The target was an anti-sigma regulatory factor, a kind of protein that bacteria use to control transcription. Its binding site combined an exposed strand with a neighbouring helix bearing both hydrophobic side chains and arginines.

Target sequence: MLRRVAEPVSALAAAPPAVAGLALPSFGMAVRSEPSSVKVARRVIRAWIRCHCRLPGDQSDALLIVMSELCTNAVQHGRCTAFDVRGWMPTTGLLCLEVDDKTPSPAPAPGSPESSSESGRGLFLVDILVKELGGTWGFSEDGACAWCALPLPGAVR

The starting design was a 76-residue minibinder: MKVIVIKKNKKGEIVLQFEVNATLKNKQQAKGFAYALAYAEFKGSDDFTSEEYEEDGYTVYAFKLDGITILVKVEQ

Predicted structure:
């Protein structure tokens, strides 16, 4: 029996490409599907936001909580060894982020309190915080990808 | 561009390594992203020292604080 618990260093999953063809900054990364990876994803997102988005601290903190909950959901419900995180700005006034656990499944409706798991309670928090940020969020049709889209401050018009 | 991030503890052991693909149009953007990653990893402190060198087709940004090292390697 082969023991493949971990690589000699933290396993590298191939990072997904950045969102190609956009004039504005984007990023993509893959992290191991394990609880410690949520912190890694959170730190990359914080760095990227700081470089490109200039969100106020309270809005940045709320967004990071949203992304932490979505990443935790991917760890708890995904069946692949890694999940992807992607970020891009379709315009200077809009920020899009995705967590893709590459596991098509019948996911609960976005923001549904009908989820009976702790991850469902986290998704309820996501719904509250995304609404406070003035954004929208949901899952892809096949349930594998959780996304959110947020207006950036100062781009109200 | 591929960006490889490596964290080493006080003993020099790699405790974290991952990669990110990011749209970085020039060295100035790459350095800015590397700095932002170090700032995030050092919990908002900017007291870290920094060094830049080239190694094996990568530009390496090295950041150190309190014996902890963050290497941000940006593919050329």
């Amino acid at each position: 029996m082969l023991r493949r618990v971990a690589e000699p260093v933290s396993a590298l999953a191939a990072a997904p490409p950045a969102v190609a063809g956009l004039a504005l900054p984007s990023f993509g990364m893959a992290v191991r599907s394990e609880p410690s990876s949520v912190k890694v994803a959170r730190r990359v997102i914080r760095a990227w936001i700081r470089c490109h988005c200039r969100l106020p601290g309270d809005q940045s903190d709320a967004l990071l909580i949203v992304m932490s909950e979505l990443c935790t959901n991917a760890v708890q419900h995904g069946r692949c060894t890694a999940f992807d995180v992607r970020g891009w700005m379709p315009t200077t006034g809009l920020l899009c982020l995705e967590v893709d656990d590459k596991t098509p499944s019948p996911a609960p409706a976005p923001g549904s309190p009908e989820s009976s798991s702790e991850s469902g309670r986290g998704l309820f928090l996501v719904d509250i915080l995304v609404k406070e940020l003035g954004g929208t969020w949901g899952f892809s049709e096949d349930g594998a990808c959780a996304w959110c889209a947020l207006p950036l401050p100062g781009a109200v018009r | 561009m591929k960006v490889i991030v490596i964290k080493k503890n006080k003993k020099g052991e790699i405790v974290l390594q991952f990669e990110v693909n990011a749209t970085l149009k020039n060295k100035q953007q790459a350095k800015g992203f590397a700095y932002a990653l170090a700032y995030a990893e050092f919990k908002g402190s900017d007291d870290f020292t920094s060094e830049e060198y080239e190694e094996d087709g990568y530009t390496v940004y090295a950041f150190k604080l309190d014996g902890i090292t963050i290497l941000v390697k940006v593919e050329q």

In the starting model, the binder's second strand paired with the target's strand around G28, while its first helix lay against the target helix spanning V40 to C51. Each variant made a single edit to the incumbent, the best design up to that point. All structures and binding outcomes here were computed, and none was measured.

## Variant 1: A22H

Compared with the starting design, A22H was predicted to reduce affinity. In the binder's second strand, A22 had only grazed target A18, S26 and F27. With histidine there, the complex could not be modelled reliably, perhaps because the ring needed more room than the paired strands allowed.

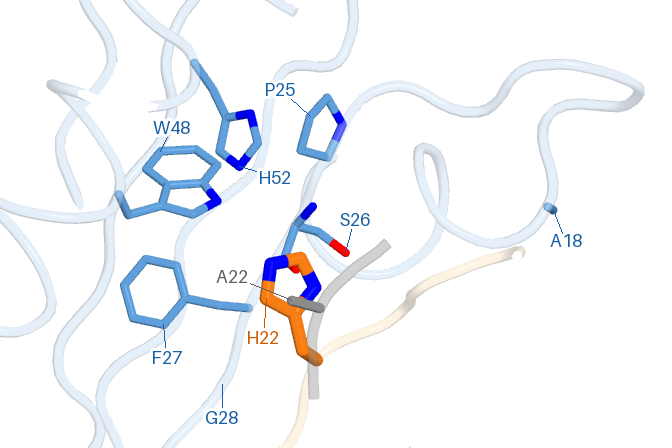
A22H is shown with the old side chain in gray, the new one in orange, and target residues including S26, F27 and W48 in blue. Here and below, any dashes link polar atoms that lie close in one sampled model; the text goes by what most predictions agree on, which may be fewer bonds.

## Variant 2: A40E

Grafting A40E onto the incumbent greatly improved its predicted grip. The alanine, in the binder's first helix, had just brushed target R43 and R46. Glutamate rested against R43, R46 and A47 and formed salt bridges with R46 and R50. Its length and negative charge apparently suited this arginine-rich patch, and the edit was carried forward.

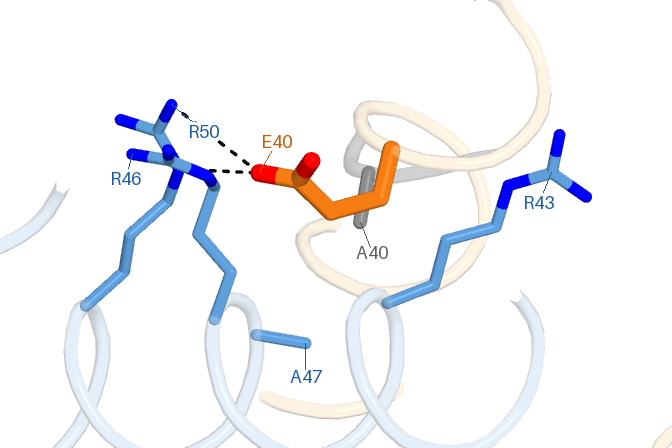
A40E is shown beside target R43, R46, A47 and R50.

## Variant 3: K27E

The K27E change was roughly neutral for predicted binding. Neither lysine nor glutamate kept a steady contact with the target from this spot in the binder's first helix, which may be why a full charge reversal mattered so little. The incumbent kept K27.

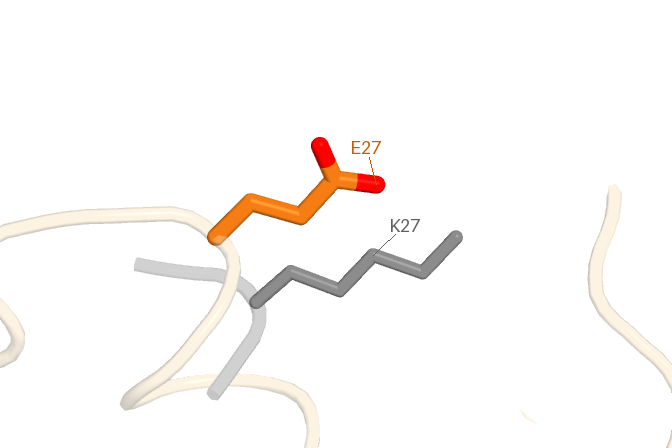
K27E is shown with no target residue close enough to draw.

## Variant 4: N21K

In the prediction, N21K rendered the binder no more or less sticky. Both residues made the same backbone-to-backbone hydrogen bond with target G28. Strand pairing uses main-chain atoms, so it could plausibly tolerate a different side chain here. The edit was not kept.

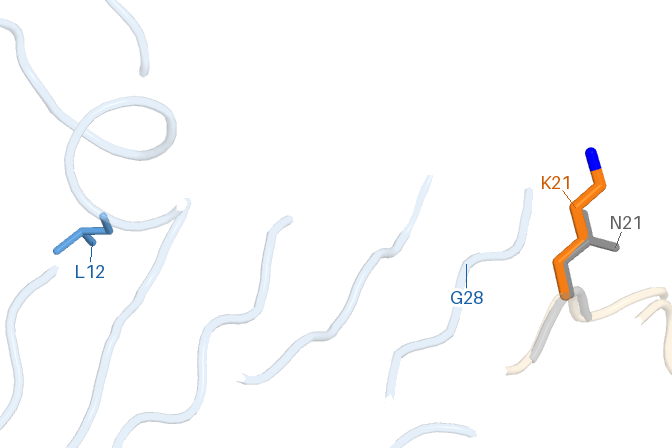
N21K is shown near target L12 and G28.

## Variant 5: L16I

L16I was predicted to lower affinity relative to the incumbent. Leucine, in the binder's second strand, had leaned on target V40, whereas isoleucine lost that contact and only skimmed target V9. The two are the same size, but isoleucine branches closer to the backbone, suggesting that shape mattered here.

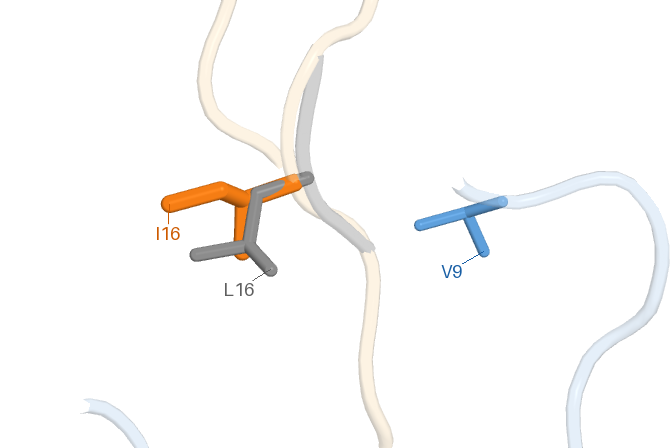
L16I is shown near target V9, with the old binder laid onto the new pose.

## Variant 6: A22W

Introducing A22W sharply loosened the computed grip. Alanine's light touch on target S26 and F27 gave way to a complex with no dependable arrangement. Together with the histidine result, this suggested that there was little space for a bulky ring at binder position 22.

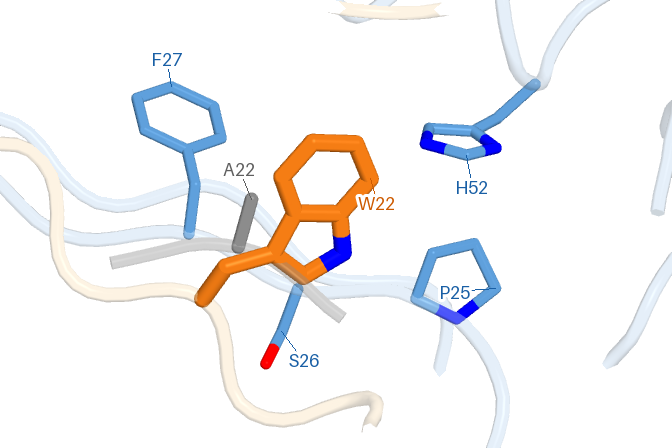
A22W is shown with target P25, S26, F27 and H52.

## Variant 7: E40Y

The E40Y change badly hurt predicted binding. Binder E40 had fitted against target R43, R46 and A47 while pairing its charge with R46 and R50. The tyrosine variant could not be placed with confidence. A large neutral ring was probably a poor substitute for a flexible acid among those arginines.

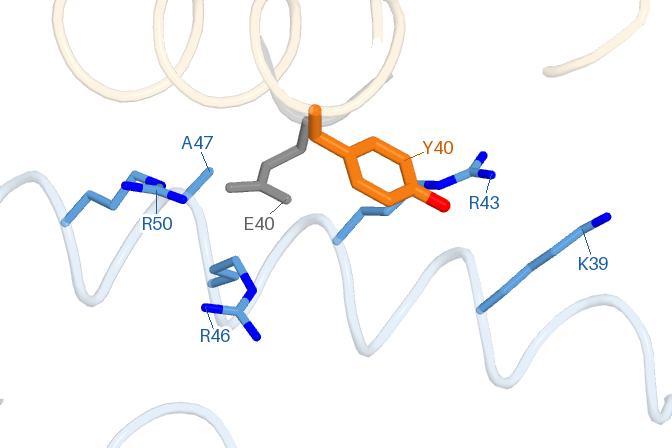
E40Y is laid onto the earlier design's pose, near target R43, R46, A47 and R50.

## Variant 8: E40S

E40S made the modelled binder far less sticky, and its position on the target became uncertain. Serine is polar, but it lacks the reach and charge behind glutamate's salt bridges to target R46 and R50. Since a small residue also fared poorly, excess bulk could not account for both losses at this position.

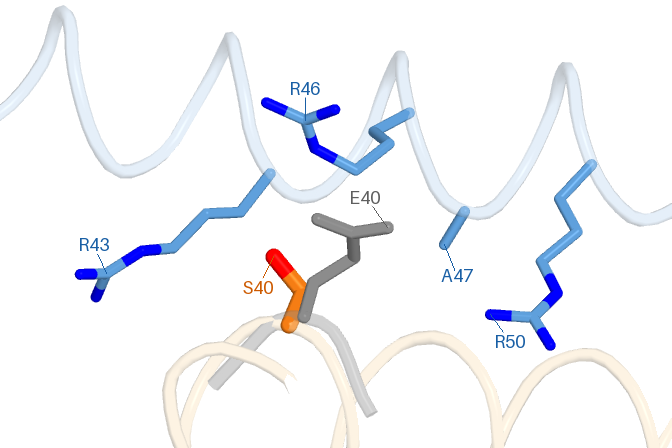
E40S is shown beside target R43, R46, A47 and R50.

## Variant 9: F18A

Set against the incumbent, F18A was predicted to reduce affinity greatly. From the binder's second strand, F18 had nestled against target M29, V40 and V44, while alanine scarcely reached M29 and V40. In the binder's loop, T23 gained contact with target P25 and a hydrogen bond to S26, and binder K25 lost its hydrogen bond to the backbone of target A23. The gains evidently did not offset the missing ring.

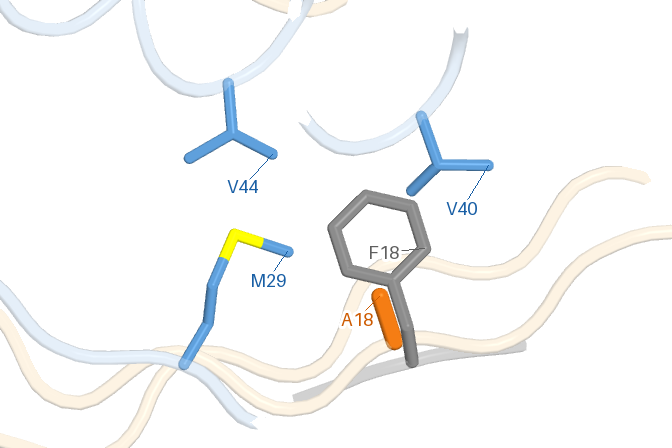
F18A is shown with target M29, V40 and V44.

## Variant 10: F18K

Putting F18K into the incumbent severely weakened its predicted grip and left no trustworthy pose. Lysine is long, but it would bring a charged tip to target M29, V40 and V44, where phenylalanine had offered a nonpolar face. Burying an unpaired charge is costly, a likely reason for the loss.

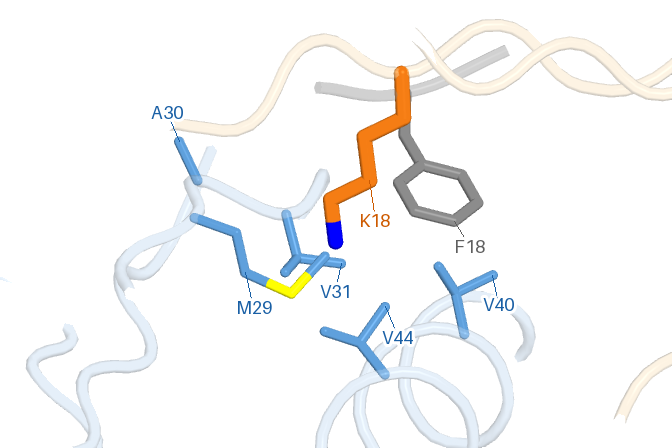
F18K is laid onto the earlier design's pose, near target M29, V31, V40 and V44.

## Variant 11: L37F

The L37F change was very damaging to computed binding. In the binder's first helix, L37 had sat against target V44 and A47, and phenylalanine yielded no convincing complex. Both residues are hydrophobic, so the larger, more rigid ring may simply not have fitted between the helices.

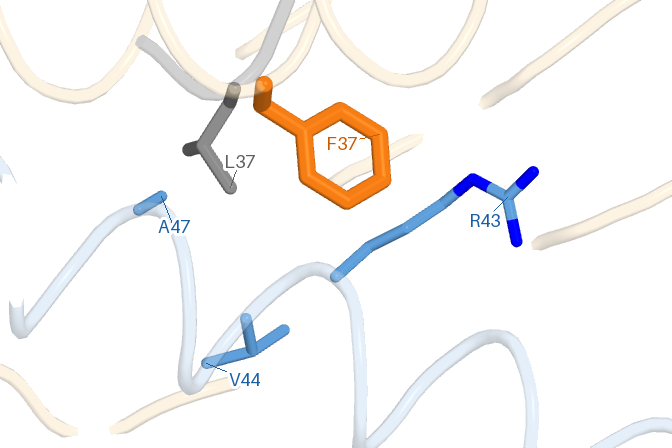
L37F is shown beside target R43, V44 and A47.

## Variant 12: Q29E

Q29E rendered the binder stickier in the prediction. Neither glutamine nor glutamate held a steady target contact from this position in the binder's first helix, so the contacts did not explain the gain. The edit was carried forward with A40E in the new incumbent.

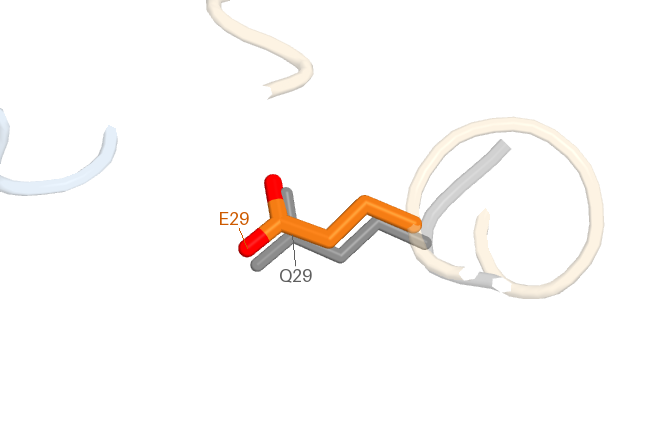
Q29E is shown with no target residue near enough to include.

## Variant 13: V20A

V20A was expected to give much lower affinity than the new incumbent. Valine, in the binder's second strand, had touched target F27, M29 and V44, spanning strand and helix. Alanine retained only M29. Binder T23 picked up a hydrogen bond to target S26, but this seemed little compensation for an underfilled hydrophobic patch.

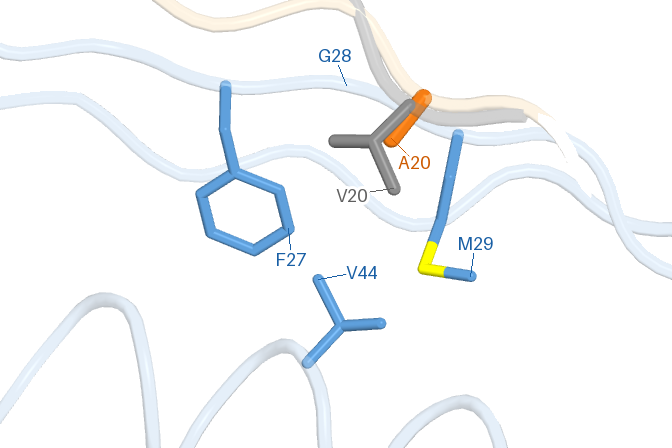
V20A is shown with target F27, G28, M29 and V44.

## Variant 14: E40D

Grafting E40D onto the incumbent greatly loosened its modelled grip. In this incumbent, E40 lay along target R43, R46 and A47, with a salt bridge to R46 alone. Aspartate kept both its packing and its salt bridge with R46 but lost R43 and A47. Charge alone thus appeared insufficient, with glutamate's extra methylene probably supplying the needed reach.

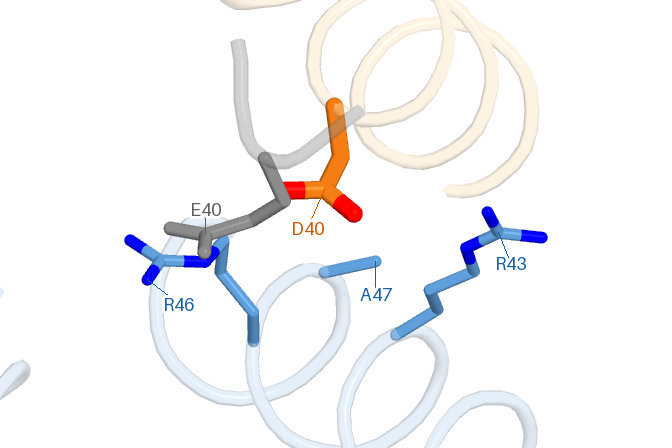
E40D is shown beside target R43, R46 and A47.

## Variant 15: V20Y

The V20Y change hurt predicted binding severely. Where valine had fitted against target F27, M29 and V44, tyrosine left the binder without a reliable placement. Read alongside V20A, this pointed to a space of limited size, which alanine underfilled and tyrosine probably crowded.

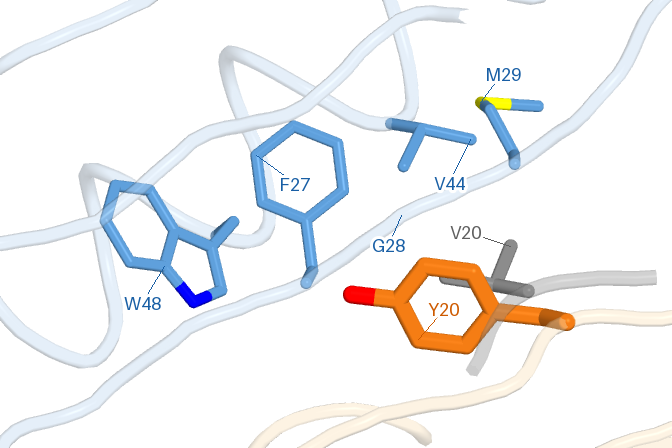
V20Y is laid onto the earlier design's pose, near target F27, M29, V44 and W48.

## Variant 16: E40N

E40N left the binder far less sticky in the model. Asparagine still touched target R46 and made a hydrogen bond to the backbone of R43, but it gave up the salt bridge and the packing against R43 and A47. Binder L37 also lost contact with target V44. A short, neutral amide seemed unable to stand in for glutamate.

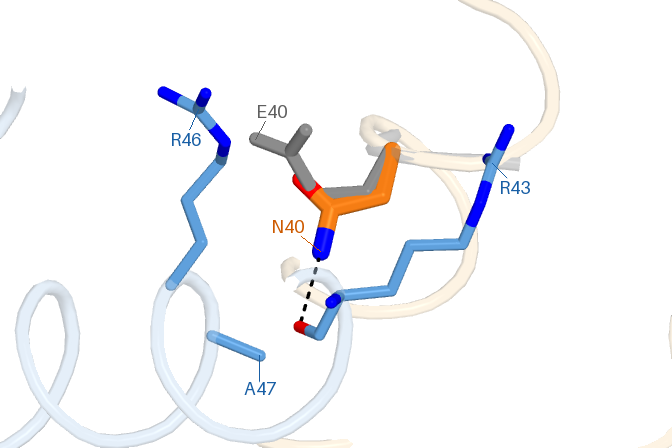
E40N is shown with target R43, R46 and A47, with the old binder laid onto the new pose.

## Variant 17: T49E

Compared with the incumbent, T49E was predicted to leave affinity about the same. This position, in the binder's third strand, had no lasting contact with the target before or after the edit. As with K27E, making the binder more negative brought no automatic benefit, and threonine stayed.

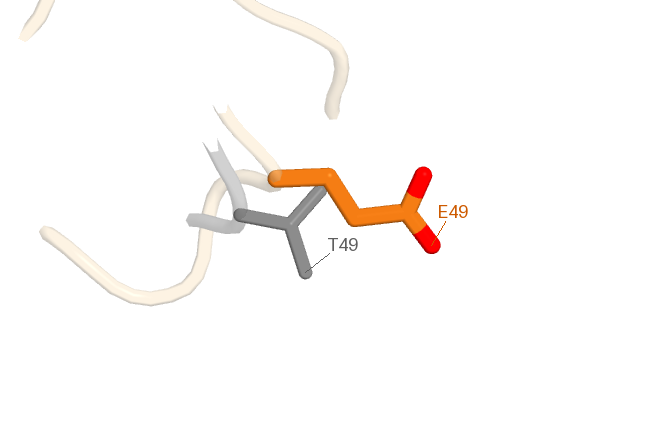
T49E is shown with no target residue within drawing distance.

## Variant 18: E41R

Adding E41R to the incumbent sharply weakened its predicted grip. In the binder's first helix, E41 had formed a salt bridge with target R43, and arginine put a positive charge beside that residue instead. Binder K7 no longer sat close to R43, but relieving that repulsion apparently did not make up for turning an attraction into a new one.

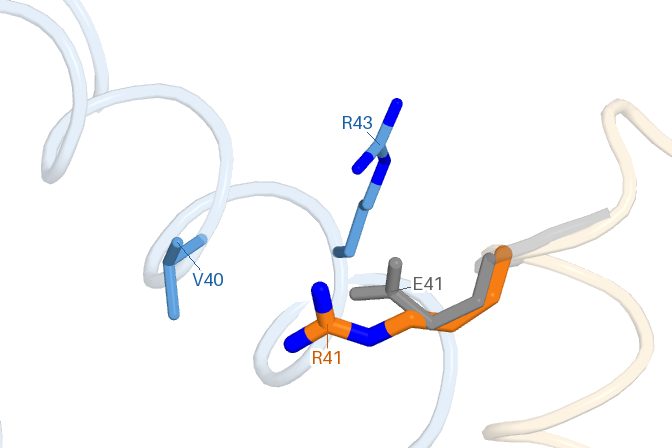
E41R is shown near target V40 and R43, with the old binder laid onto the new pose.

## The final design and what the target wanted

The best design combined A40E and Q29E. It was predicted to bind far better than the start, with a confidently modelled interface.

Final sequence: MKVIVIKKNKKGEIVLQFEVNATLKNKQEAKGFAYALAYEEFKGSDDFTSEEYEEDGYTVYAFKLDGITILVKVEQ

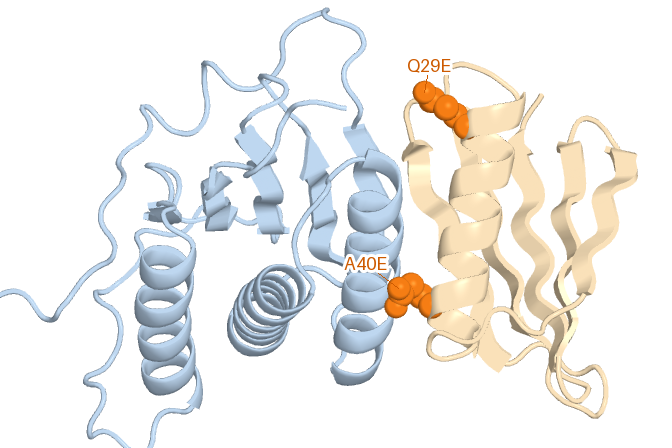
The whole final complex is shown with the target in pale blue, the binder in pale orange, and the side chains changed by Q29E and A40E as orange spheres.

The predictions favored a binder that paired with the target's strand and covered the adjacent hydrophobic surface with closely fitting side chains. Binder N21 and T23 supplied backbone hydrogen bonds to target G28 and S26, and position 21 also tolerated lysine. Leucine at 16, phenylalanine at 18 and valine at 20 together covered target F27, M29, V40 and V44, while position 22 did best as a small alanine. On the binder's helix, leucine at 37 met target V44 and A47. Binder F33, A36 and Y39 extended that surface across target A47, W48, R50 and C51, though none was varied.

At the target's arginines, the models favored glutamate at binder position 40, apparently for both its reach and its charge, and at 41, opposite target R43. They also preferred glutamate at 29, for no reason visible in the contacts. They argued against rings at binder positions 20, 22 and 37, shrinking 18 or 20, isoleucine at 16, shorter or neutral residues at 40, and positive charge at 18 or 41.